# A helical minibinder on the anaerobic ribonucleoside-triphosphate reductase-activating protein

The surface this binder covers is mostly loop: a stretch near the target's N-terminus, an adjoining strand leucine, a proline-isoleucine-threonine segment and a phenylalanine from much later in the chain. The target is the anaerobic ribonucleoside-triphosphate reductase-activating protein of Clostridium, and the binder is a 66-residue helical protein.

Target sequence: MGRKIKLIDTIRLIGYNPCSLNEGVGLREVCYIAECTHKCPGCQNEKYWYEEGDLYKIDEVVDKLTKNPITDITISGGDGLTVQYENTLELLKRLKEKCNKNIWLYTGYTWEQLFSLNKAEVLKYIDVIVDGRFEISERDVTLKFRGSSSQRIIDVKESLRENNVKEFKL

Starting binder: SFEEFVRQVLQHVIDDPENFDRLIDFFAANGMPPDMLEKARRAWRDGDWDELKRLIREQLRKILNQ

Helix 1 of the binder lies against target Cys19 and Leu27, helix 2 runs past Leu21, Asn22 and Gly26, and helix 4 meets Pro69 and Ile70. Every structure and effect here is computed, with each effect resting on how a predicted model rates the interface rather than on any measurement. All mutations are in the binder, and each mutant is compared with the baseline, the best design up to that point.

## Helix 2 along the Leu21 loop

Arg22→Lys/Phe26→Tyr is predicted to weaken binding. Both sites are on helix 2. Lys22 keeps target Leu21 and hydrogen-bonds to Asn22, but gives up the arginine's contact with Phe145. Tyr26 stays on target Gly26 and Leu27 while losing Ile70. New contacts from binder Gln8 to Pro18 and binder Asn19 to Asn22 apparently do not make up for the lost packing.

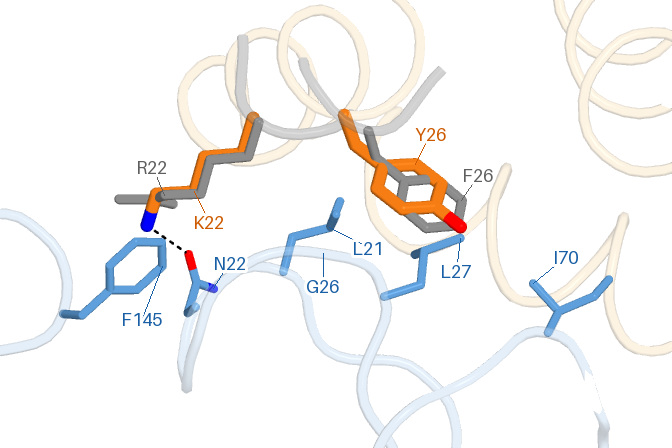
Phe26→Tyr and Arg22→Lys near target Leu21, Asn22, Leu27, Ile70 and Phe145, with old side chains gray, new ones orange and target residues blue. Only one of the repeated predictions is pictured each time, with dashes for its possible hydrogen bonds; only those that persist from model to model count as bonds in the text.

With Asn19→Leu/Pro33→Ser, predicted affinity falls. Leu19 extends the asparagine's contact with target Leu21 to Asn22, and binder Arg22 gains hydrogen bonds to Asn22 and the Leu21 backbone. The contacts therefore do not explain the result. Position 33 lies in a loop away from the target, where losing a proline could cost rigidity.

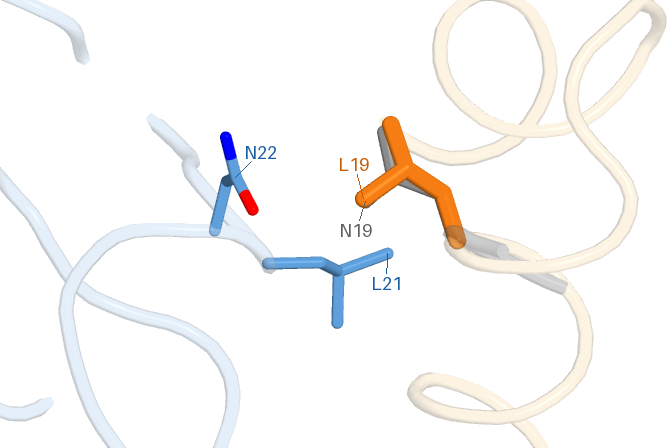
Asn19→Leu beside target Leu21 and Asn22.

Leu23→Ile/Phe26→Tyr is predicted to destabilize the complex. Ile23 retains the leucine's contact with target Leu21 and adds Leu27, but Tyr26 again lets go of Ile70. The repeat suggests that a hydroxyl is awkward in this nonpolar spot, although a β-branched isoleucine may also suit helix 2 less well.

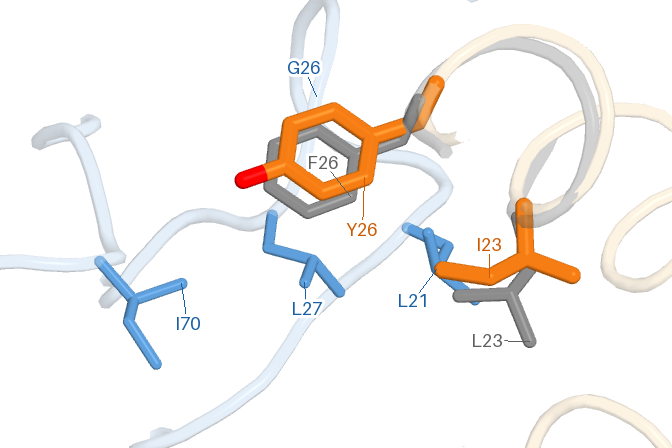
Phe26→Tyr and Leu23→Ile with target Leu21, Gly26, Leu27 and Ile70.

## Around Cys19 and Ile70

Gln8→Gly/Leu64→Tyr is expected to enhance affinity, and it becomes the baseline. In helix 1, Gln8 rests on target Cys19, which the glycine only grazes. In helix 4, Tyr64 covers the same Pro69 and Ile70 as the leucine. Aromatic rings stack well on proline, a plausible source of the gain, but the two mutations cannot be separated.

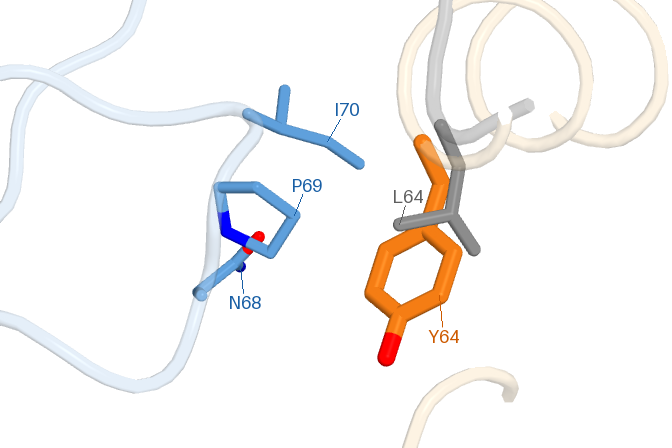
Leu64→Tyr beside target Asn68, Pro69 and Ile70.

Asn30→Arg/Ile63→Leu leaves predicted affinity about where it is, so the baseline stands. Asn30, on helix 2, has no lasting contact with the target, and the longer arginine just brushes Pro69 and Ile70. Leu63 sits on target Ile70 as the isoleucine does, exchanging one aliphatic shape for another.

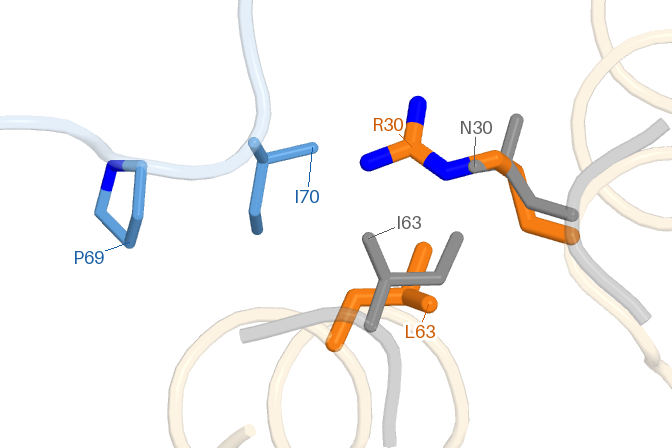
Ile63→Leu and Asn30→Arg near target Pro69 and Ile70.

For Val9→Thr/Leu60→Phe, predicted affinity drops sharply. In the baseline, Val9 lies on target Cys19 and Leu27, and Leu60 on Ile70. The mutant cannot be placed reliably, so its contacts are unknown. Threonine would bring a hydroxyl into a nonpolar contact and phenylalanine might crowd helix 4; either could be responsible.

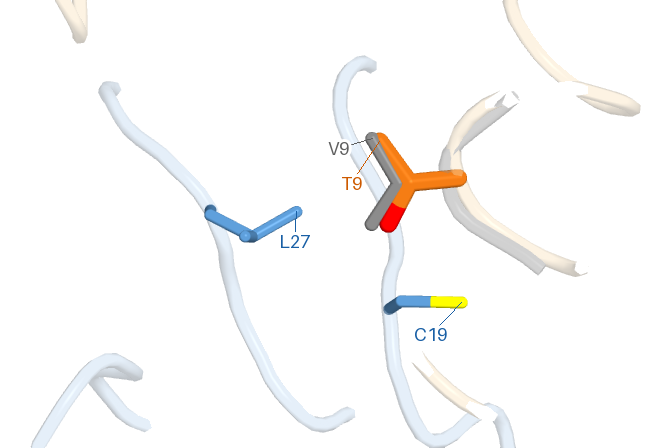
Val9→Thr near target Cys19 and Leu27, with the mutant laid onto the baseline's pose.

Phe5→Thr/Phe26→Arg is predicted to destabilize the complex severely. Phe5, on helix 1, spans target Cys19, Leu27, Ile70 and Thr71, and Phe26 approaches Leu27 and Ile70 from helix 2. With a small polar residue and a charged one in their places, no convincing binding mode emerges, probably because this hydrophobic patch has lost its cover.

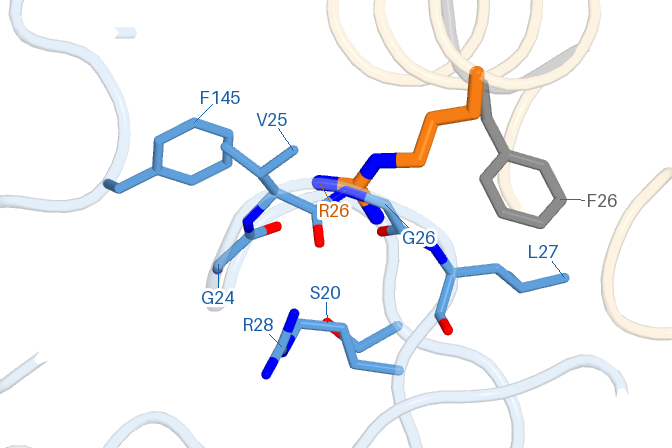
Phe26→Arg among target Ser20, Gly26, Leu27, Arg28 and Phe145, with the mutant superposed on the baseline's pose.

His12→Asn/Lys62→Tyr is predicted to strengthen binding, and both mutations are carried forward. His12, on helix 1, packs against target Cys19 and hydrogen-bonds to its backbone. Asn12 sheds the packing but keeps the bond, which a compact amide can readily make. Position 62, on helix 4, stays clear of the target as either residue. Nothing new forms at either site, so the contacts leave the gain unexplained.

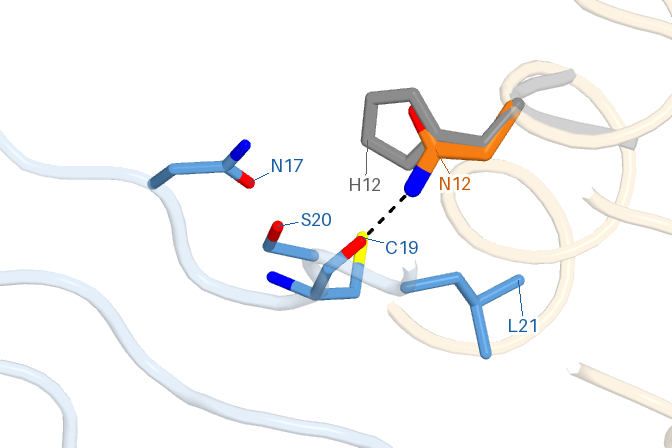
His12→Asn beside target Asn17, Cys19, Ser20 and Leu21.

## Helices 1 and 4 beside Leu27 and Ile70

Phe5→Arg/Asp16→Thr is expected to reduce affinity greatly, and the model gives no dependable arrangement of the two chains. Asp16 is a loop residue that only skims target Asn22. The likelier cause is Arg5, which would bring a charge to the place where the phenyl ring covers target Leu27 and Ile70.

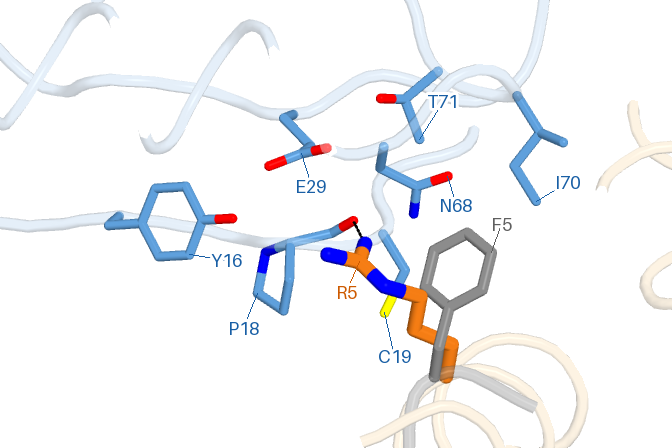
Phe5→Arg with target Pro18, Cys19, Asn68, Ile70 and Thr71.

Predicted binding is essentially unchanged by Gln59→Phe/Ile63→Leu, and the pair is not kept. Both sites are on helix 4. Position 59 makes no regular contact as glutamine or phenylalanine, so the added ring has no target surface to bury. Leu63 once more takes over the contact with target Ile70.

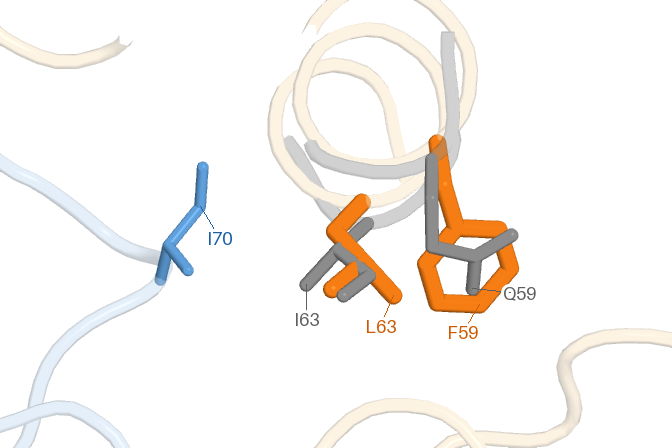
Ile63→Leu and Gln59→Phe, shown with target Ile70.

With Phe5→Asn/Phe26→Trp, predicted affinity falls steeply. Asn5 still reaches target Leu27 and Ile70 and hydrogen-bonds to Asn68, but loses Cys19 and Thr71. Trp26 keeps Gly26 and Leu27 without Ile70. Binder Val9 also comes off Cys19 and Arg22 off Leu21, while Asn12 picks up Leu21 and Asp25 forms a salt bridge with target Lys144. The new polar bonds seem a poor trade for well-fitted rings.

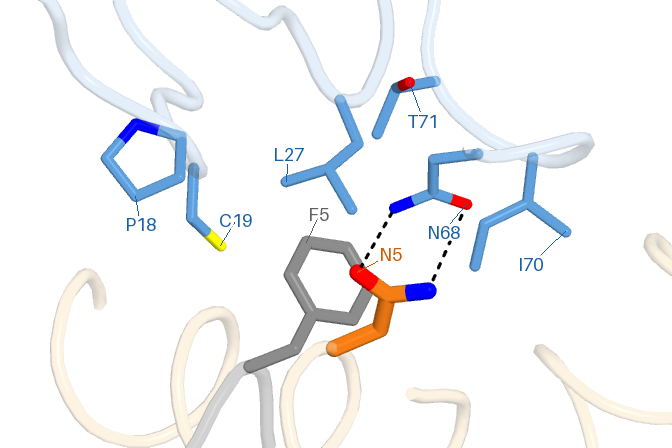
Phe5→Asn with target Cys19, Leu27, Asn68, Ile70 and Thr71.

## The Leu21 and Cys19 side

Asn19→Leu/Asn30→Arg has no appreciable effect on predicted affinity, and the baseline stays. Leu19 again adds target Asn22 to its Leu21 contact, and Arg30 now hydrogen-bonds to the Ile70 backbone. Binder Arg22 trades packing on Asn22 for hydrogen bonds to it and to the Leu21 backbone, while Val9 loses Cys19. Gains and losses may cancel, and exposed hydrogen bonds often add little because water competes for them.

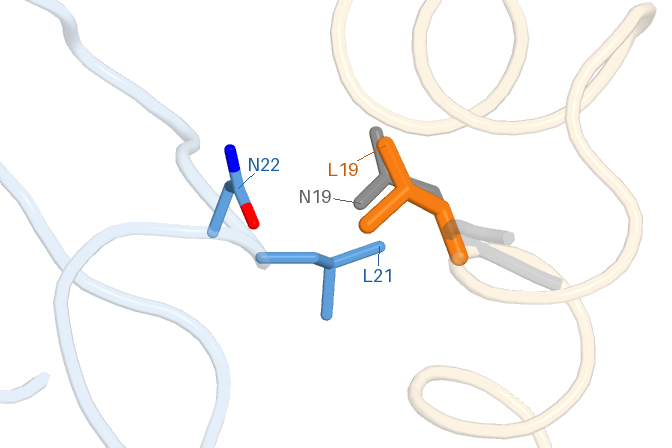
Asn19→Leu next to target Leu21 and Asn22.

Phe5→Leu/Val13→Met, both on helix 1, is expected to reduce affinity. Leu5 holds on to target Cys19 but no longer reaches Leu27, Ile70 or Thr71. Met13 loses the valine's faint contact with target Leu21. Hydrophobicity alone seems insufficient at position 5, where the reach of the ring probably matters too.

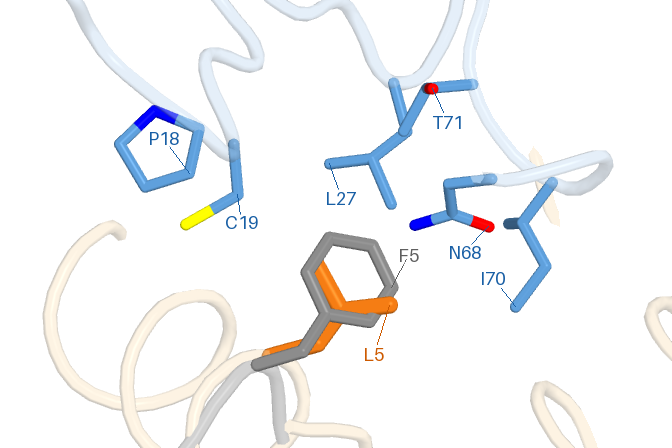
Phe5→Leu with target Cys19, Leu27, Ile70 and Thr71.

Asn12→Leu/Leu60→Lys is predicted to weaken binding drastically, leaving the binder's position uncertain. A leucine side chain cannot make the hydrogen bond from Asn12 to the target's Cys19 backbone, and lysine puts a charge where Leu60 meets target Ile70. Each is a plausible mismatch, and their shares are unknown.

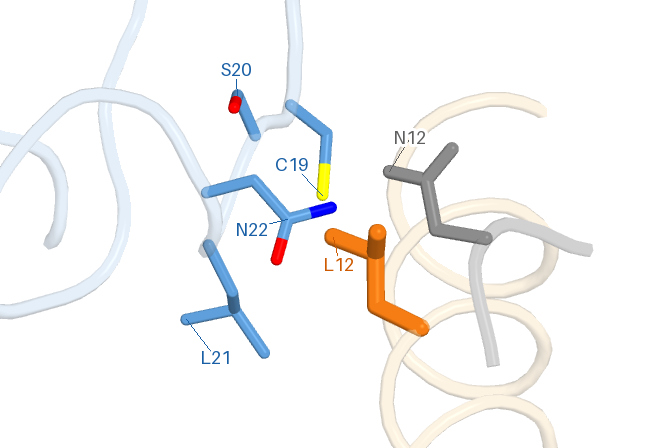
Asn12→Leu near target Cys19, Ser20, Leu21 and Asn22.

## Aliphatic contacts with Ile70 and Leu21

For Met36→Arg/Ile63→Leu, predicted affinity holds steady, and neither mutation is retained. Position 36, on helix 3, is away from the target before and after. Leu63 stays on target Ile70, and its neutral showing alongside different partners suggests that leucine and isoleucine are interchangeable here.

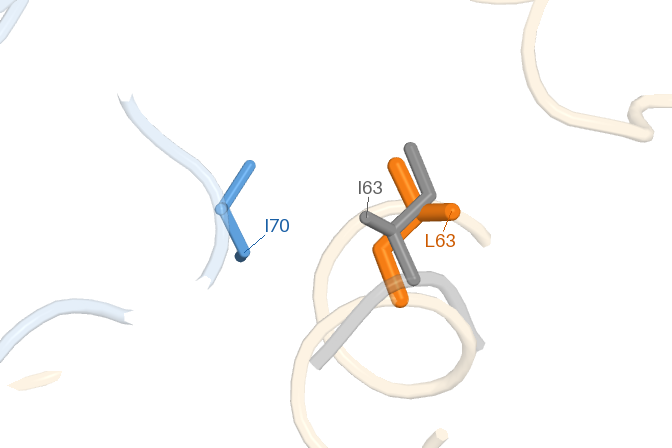
Ile63→Leu against target Ile70.

Phe2→Val/Leu23→Tyr is predicted to destabilize the complex greatly. Phe2, at the start of helix 1, has only marginal contact with target Ile70, whereas Leu23 sits on Leu21. No trustworthy pose is found for the mutant. Tyrosine may be too large for the leucine's space, though losing Phe2 could also disturb the binder's own packing.

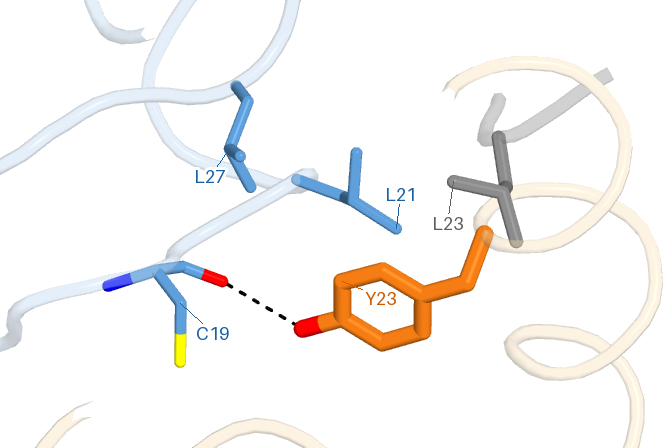
Leu23→Tyr near target Cys19, Leu21 and Leu27.

Val13→Asp/Ile63→Val brings a large fall in predicted affinity, and the binder adopts a different pose. Val13 lightly touches target Leu21 and Ile63 lies on Ile70; neither replacement keeps a stable contact. A carboxylate in a nonpolar site could unsettle helix 1, and valine may be too short at position 63, but the rearrangement makes local explanations tentative.

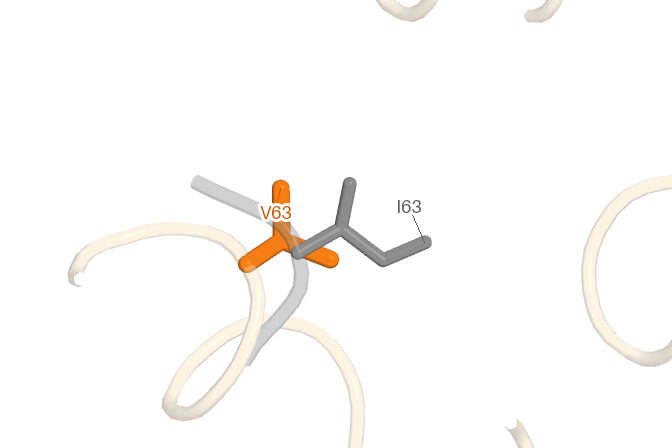
Ile63→Val with the old binder laid onto the new pose, where no target residue is close enough to be drawn.

## Positions 5, 8 and 26 around Leu27

Phe5→Thr/Phe26→Val is expected to reduce affinity substantially. Thr5 exchanges all the ring's packing for a hydrogen bond to target Asn68. Val26 reaches only Gly26, and binder Val9 slips off Cys19. Neither small side chain touches target Leu27 or Ile70, which likely accounts for the size of the loss.

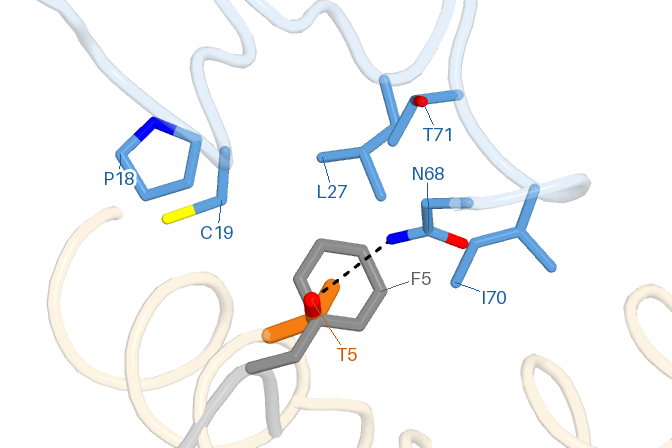
Phe5→Thr with target Cys19, Leu27, Asn68, Ile70 and Thr71.

Gly8→Val/Phe26→Trp is predicted to weaken binding. Val8 makes only glancing contact with target Pro18 and Cys19, little more than the glycine does. Trp26 again misses Ile70. Binder Phe2 settles onto Ile70 and the Asp25 salt bridge to target Lys144 returns, but Val9 loses Cys19 and Leu27, and Ile63 loses Ile70. The added bulk may be prying neighboring side chains off the target.

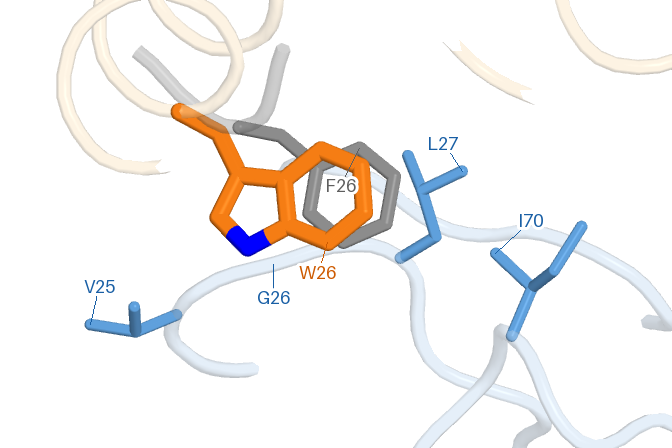
Phe26→Trp beside target Val25, Gly26, Leu27 and Ile70.

## The resulting complex

The best design carries Gln8→Gly/His12→Asn/Lys62→Tyr/Leu64→Tyr. It is predicted to bind much more strongly than the starting binder, and its interface is modelled with confidence.

Final binder: SFEEFVRGVLQNVIDDPENFDRLIDFFAANGMPPDMLEKARRAWRDGDWDELKRLIREQLRYIYNQ

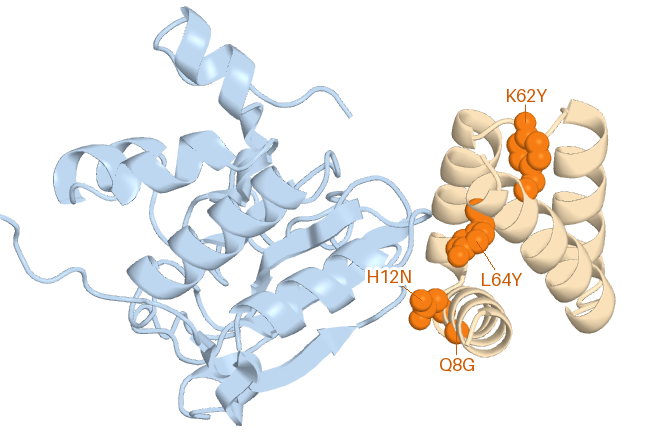
The whole final complex, with the target pale blue, the binder pale orange and the side chains that differ from the start as orange spheres.

## What this surface wants

The predictions favor close hydrophobic coverage of target Cys19, Leu27 and Ile70, with phenylalanine at binder positions 5 and 26. Every mutant that replaces either ring fares worse, though each also carries a second mutation. Position 5 appears to need both reach and nonpolar character. At position 26, tyrosine, tryptophan and valine all lose Ile70.

Around the rings, the models favor aliphatic side chains: Val9 on Cys19 and Leu27, Leu23 on Leu21, and Leu60 with isoleucine or leucine at 63 on Ile70. Position 12 appears to want a polar side chain that can bond to the Cys19 backbone, and Arg22 lies across target Leu21, Asn22 and Phe145. Tyr64 over Pro69 and Ile70 is favored together with Gly8, as is Asn12 together with Tyr62.

The predictions argue against charged or small polar residues in the hydrophobic patch, against extra bulk at positions 23, 26 and 60, and against giving up packing for a peripheral hydrogen bond or salt bridge.